Scientist: How does a binder cover a patch of branched, oily side chains while accommodating the arginine, lysine and glutamates among them? That is the problem on this bacterial DUF1292 domain-containing protein.

The target sequence is: MKQDNLETQFVVCIENEGYAASLELRKIYLLVADADAAEHQLIRVIDESGEDYLYPVEYFVPIELPQAVEKAFSVTTIQL

The starting 70-residue minibinder is: SRFIEAFLGYLFLELLASGLTPEELKRELIERFAEEFGMIADESSFSPEVRAAIESHTQQYAKIVEKMNQ

Colleague: All structures and mutation effects here are inferred from computer predictions, not measured. Each candidate is compared with the incumbent, the best design so far.

Scientist: Take Tyr10Met+Lys67Ile. Binder Tyr10, in helix 1, rests on target Val69, and Lys67, in helix 3, on target Val61. Is it worth synthesizing for tighter binding?

Colleague: No, it is predicted to bind worse. No reliable pose emerges, and neither mutation can be blamed alone.

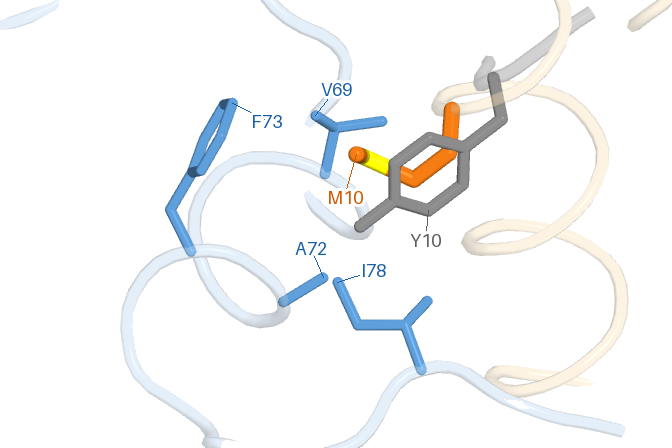
Tyr10Met, with the old side chain gray, the new one orange, and target Val69, Ala72 and Phe73 blue. Dashes in these pictures mark polar contacts in a single prediction; the description keeps to bonds found in a majority of the models.

Scientist: What is the outcome of Leu16Asp+Gln60Asn? Binder Leu16 touches target Ile28 and Ile63, and its backbone hydrogen-bonds to Arg26. Binder Gln60 touches target Ile63 and bonds to Glu64's backbone.

Colleague: A predicted reduction in binding, with the pose uncertain. Placing a charge among isoleucines may be costly, as may shortening the glutamine.

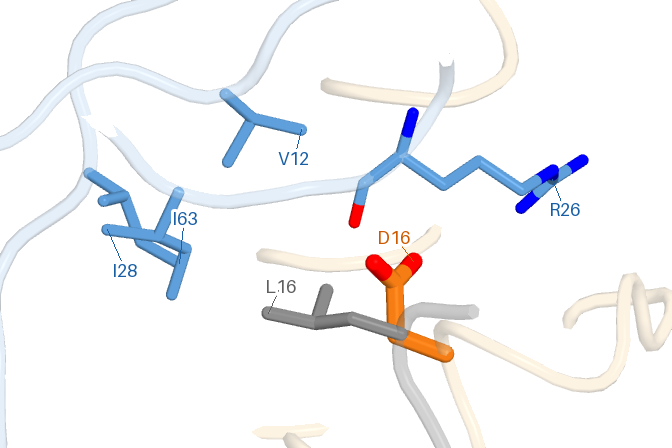
Leu16Asp, overlaid on the earlier pose, near target Arg26, Ile28 and Ile63.

Scientist: Binder Phe12 leans on target Ile63. Does Phe12Met weaken or strengthen the grip?

Colleague: It weakens the modelled grip. The new contacts are unclear, but a flexible chain may fill this space less well than a ring.

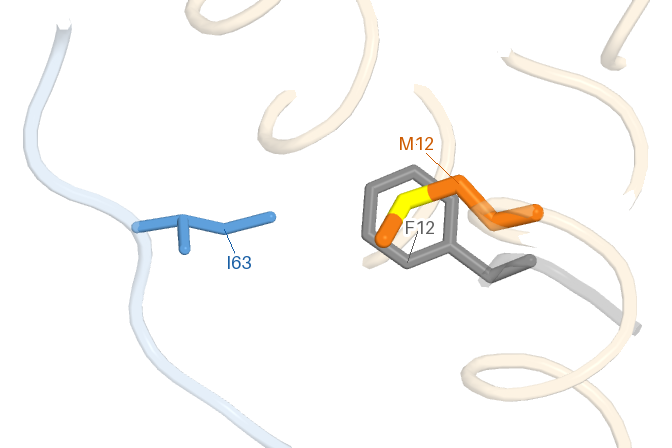
Phe12Met beside target Ile63.

Scientist: With Glu5Gln, does the binder become less sticky? Its Glu5, early in helix 1, has no consistent target partner.

Colleague: No, it is predicted to be about equally sticky, so the incumbent stays. The glutamine reaches target Pro66, while binder Phe12 and Leu16 lose target Ile63.

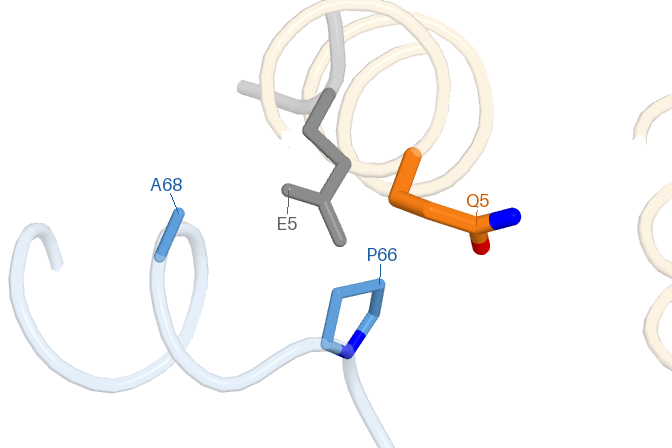
Glu5Gln with target Pro66 and Ala68.

Scientist: Binder Ala17 only grazes target Arg26. Would you keep Ala17Gln or drop it?

Colleague: Keep it as the new incumbent; predicted binding improves. The glutamine lies against target Arg26 and hydrogen-bonds to Glu24. Its longer reach probably suits this polar edge, even though binder Phe12 and Leu16 again lose target Ile63.

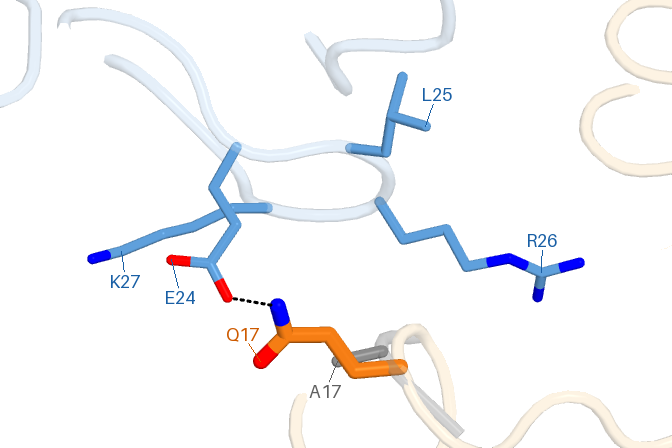
Ala17Gln with target Glu24, Arg26 and Lys27.

Scientist: Does Glu5Asn+Gln60Tyr+Tyr61Ile merit synthesis? Binder Glu5 now touches target Pro66, binder Gln60 meets target Ile63 and Glu64, and binder Tyr61 hydrogen-bonds to target Arg26.

Colleague: No, expect weaker binding. There is no dependable pose, but isoleucine lacks tyrosine's hydroxyl, and a bulky ring at 60 may disrupt the bond to target Glu64's backbone.

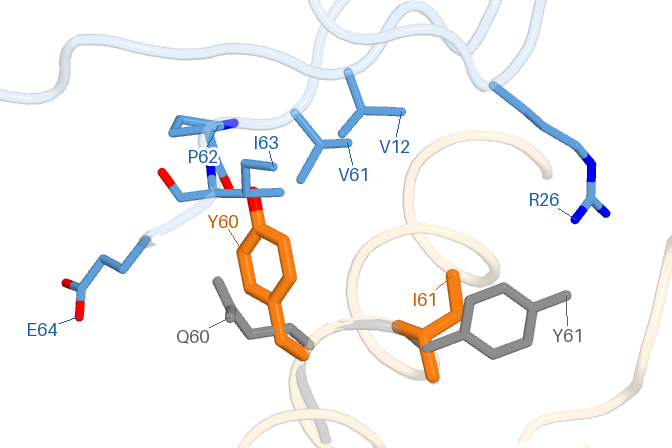
Gln60Tyr+Tyr61Ile, overlaid on the earlier pose, near target Arg26, Ile63 and Glu64.

Scientist: Near the end of helix 3, binder Met68 sits against target Ile14 and Arg26. What does Met68Val do to binding?

Colleague: It brings a large predicted reduction, and the binder cannot be placed with confidence. Valine is probably too short to span both residues, and it favors helices less.

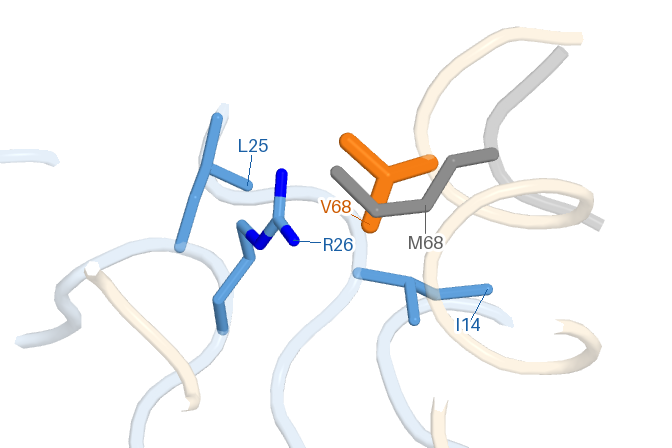
Met68Val with target Ile14, Leu25 and Arg26.

Scientist: Does Arg2Ser+Gly19Glu loosen or tighten the grip? Binder Arg2 just brushes target Ala68, and Gly19, in a binder loop, brushes target Arg26.

Colleague: It tightens the computed grip, and both mutations carry forward. Both positions remain marginal, and binder Glu5 loses target Pro66, so the contacts don't explain the gain.

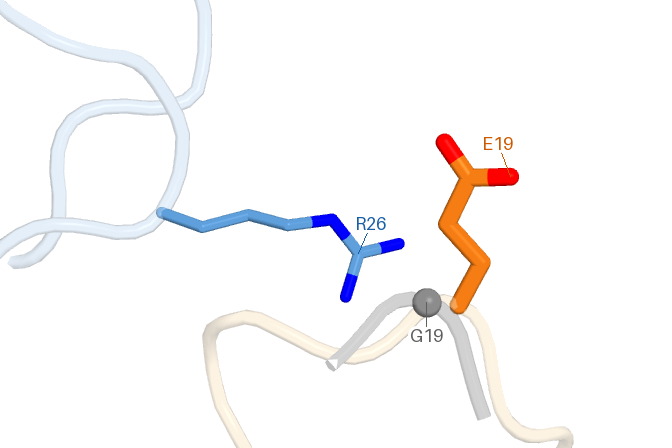
Gly19Glu beside target Arg26.

Scientist: Is Ala6Leu+Leu13Met+His57Met less sticky? Binder Ala6 skims target Ala68 and Val69, binder Leu13 contacts target Ile28, Leu65 and Phe73, and binder His57 covers target Pro66.

Colleague: No, it is predicted to be stickier and becomes the incumbent. Leu6 settles onto target Ala68 and Val69, Met13 retains target Ile28 and Phe73, and Met57 retains target Pro66. Binder Glu5 gains target Pro66 and Ala68, bonding to the latter's backbone, while binder Tyr10 loses target Val69. Fuller nonpolar coverage may help, but no mutation earns the credit alone.

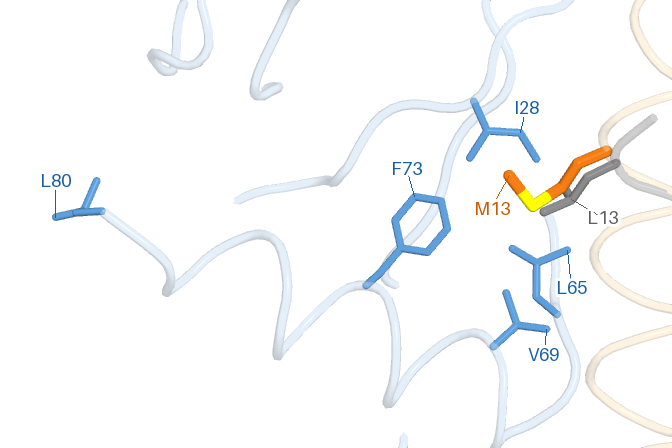
Leu13Met with target Ile28, Leu65 and Phe73.

Scientist: Keep or drop Gln17Lys? Binder Gln17 now simply rests on target Arg26.

Colleague: Either way; predicted binding hardly shifts, so glutamine stays. The lysine lies against target Lys27, where charge repulsion may offset the packing.

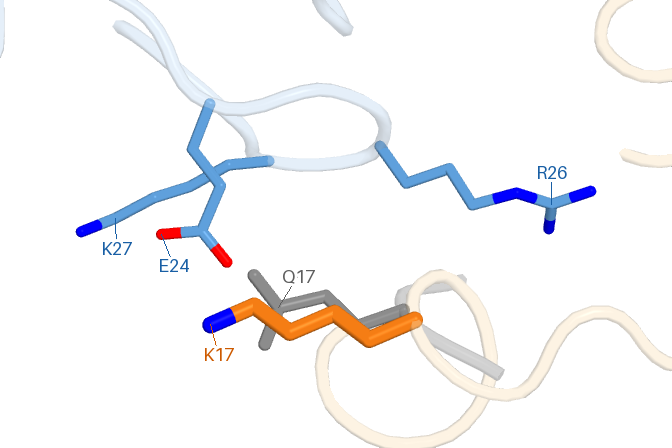
Gln17Lys with target Glu24, Arg26 and Lys27.

Scientist: Is Leu6Phe+Leu16Arg worth making? Binder Leu6 covers target Ala68 and Val69, while binder Leu16 touches target Ile28 and makes its backbone bond to Arg26.

Colleague: No, predicted binding is far worse, with no trustworthy pose. The ring may crowd the target helix, or arginine may bring charge into an oily spot.

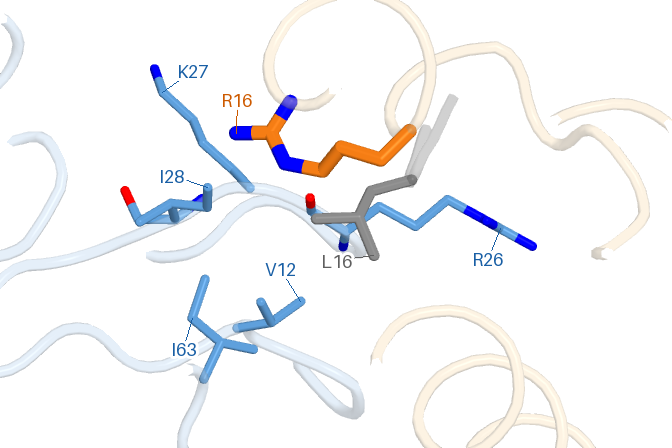
Leu16Arg with target Val12, Arg26 and Ile28.

Scientist: What comes of Gln17Phe+Gln60Asn? These binder glutamines contact target Arg26 and the Ile63–Glu64 stretch, respectively.

Colleague: A large drop in computed binding. Phe17 lies on target Glu24 and Lys27, and Asn60 keeps target Ile63 and the backbone bond but loses its packing against Glu64. Binder Tyr61 and Glu5 lose their hydrogen bonds, and binder Phe12 loses its current partner, target Leu65, which suggests a wider disturbance.

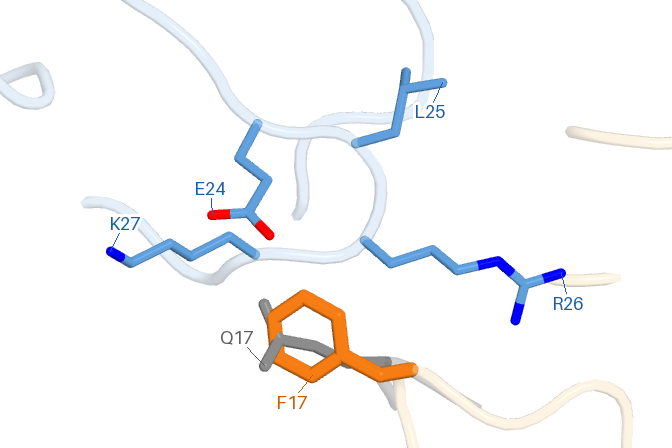
Gln17Phe with target Glu24, Arg26 and Lys27.

Scientist: Does Met13Ile+Leu16Asp+Ile64Val weaken or strengthen the hold? Binder Met13 meets target Ile28 and Phe73, binder Leu16 meets target Ile28 and Arg26, and binder Ile64 covers target Val12 and Val61.

Colleague: It greatly weakens the predicted hold, leaving the pose unresolved. Aspartate beside a nonpolar strand is again a suspect, though the other mutations may contribute.

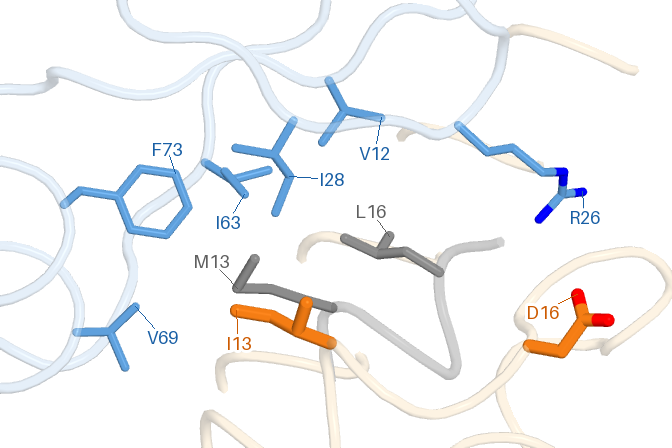
Met13Ile+Leu16Asp, overlaid on the earlier pose, near target Arg26, Ile28 and Phe73.

Scientist: Does Phe12Tyr+Leu16Tyr+Gln17Arg make the binder less sticky? The old side chains touch target Leu65, Ile28 and Arg26, respectively.

Colleague: Yes, far less in the prediction. Yet Tyr12 keeps target Leu65, Tyr16 adds target Val12 and Ile63, and Arg17 forms a salt bridge with target Glu24. Binder Ile64 also gains target Ile63. Possible costs are buried hydroxyls, Arg17's closeness to target Lys27, and binder Glu5's lost hydrogen bond, but the contacts don't readily explain so large a fall.

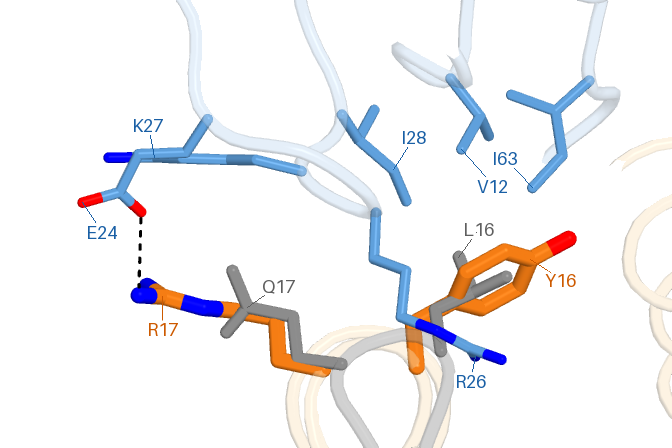
Leu16Tyr+Gln17Arg with target Glu24, Lys27, Ile28 and Ile63.

Scientist: Would you keep Gln17Ile+Met68Val? Both old side chains lie against target Arg26, and the methionine also reaches target Ile14.

Colleague: Drop it; predicted binding suffers badly. Ile17 scarcely reaches target Arg26, and Val68 retains only target Ile14. Binder Leu16 gains packing on target Val12 and Arg26, apparently too little to compensate.

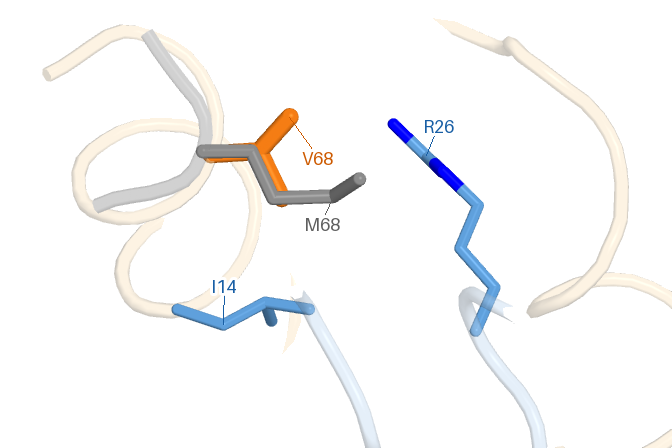
Met68Val with target Ile14 and Arg26.

Scientist: Is Glu5Phe+Met13Ile worth synthesizing? Binder Glu5 touches target Pro66 and Ala68, bonding to the latter's backbone, and binder Met13 contacts target Ile28 and Phe73.

Colleague: Yes, likely; predicted binding improves, making it the incumbent. Phe5 only skims target Pro66 and Val69, Ile13 sits on target Ile28 and Leu65, and binder Leu16 loses target Ile28. Isoleucine may fit this patch well, but its effect isn't isolated.

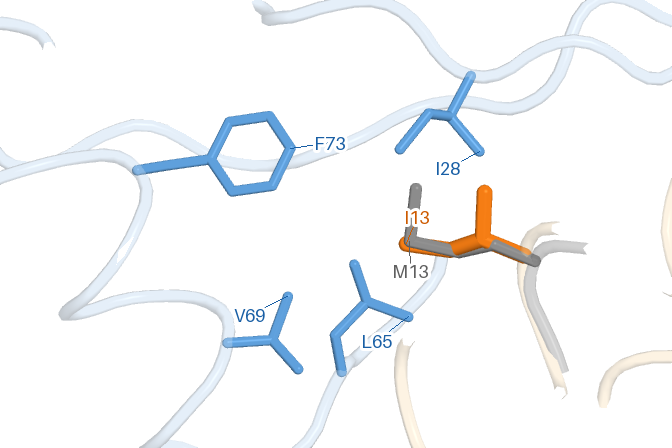
Met13Ile with target Ile28, Leu65 and Phe73.

Scientist: Which design is best overall?

Colleague: That one, with predicted binding far better than the start's. It carries Arg2Ser+Glu5Phe+Ala6Leu+Leu13Ile+Ala17Gln+Gly19Glu+His57Met.

Its sequence is: SSFIFLFLGYLFIELLQSELTPEELKRELIERFAEEFGMIADESSFSPEVRAAIESMTQQYAKIVEKMNQ

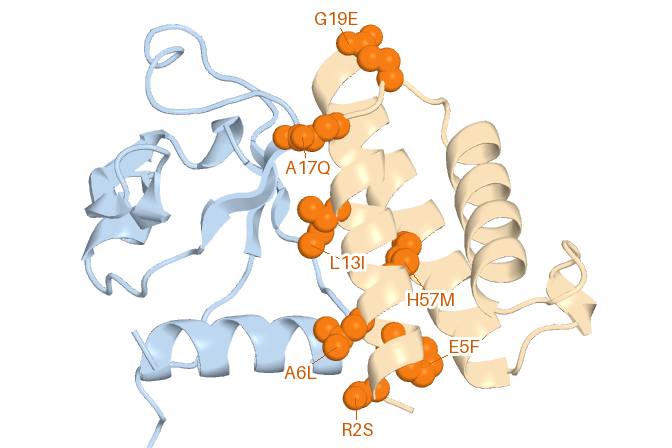
The final complex, with the target pale blue, the binder pale orange, and side chains that differ from the start as orange spheres.

Scientist: So what does this target want from a binder?

Colleague: The predictions favor nonpolar contact from two helices, with polar groups near the target's Arg26 and Glu64. On binder helix 1, that means aliphatic side chains at 6 and 13, plus the rings of Tyr10 and Phe12, covering target Ile28, Leu65, Ala68, Val69 and Phe73. On helix 3, Met57, Ile64 and Lys67 cover target Pro66, Val12, Val61 and Ile14, while binder Gln60 bonds to target Glu64's backbone.

Target Arg26 looks like the hub. It takes hydrogen bonds from binder Tyr61 and the backbones of Leu16 and Ser18, with Gln17 and Met68 alongside. Single mutations support phenylalanine at 12, a long polar side chain at 17 and methionine's reach at 68. The predictions argue against valine at 68 and, with evidence only from combined mutations, against charged or bulkier residues at 16 and replacing Gln60.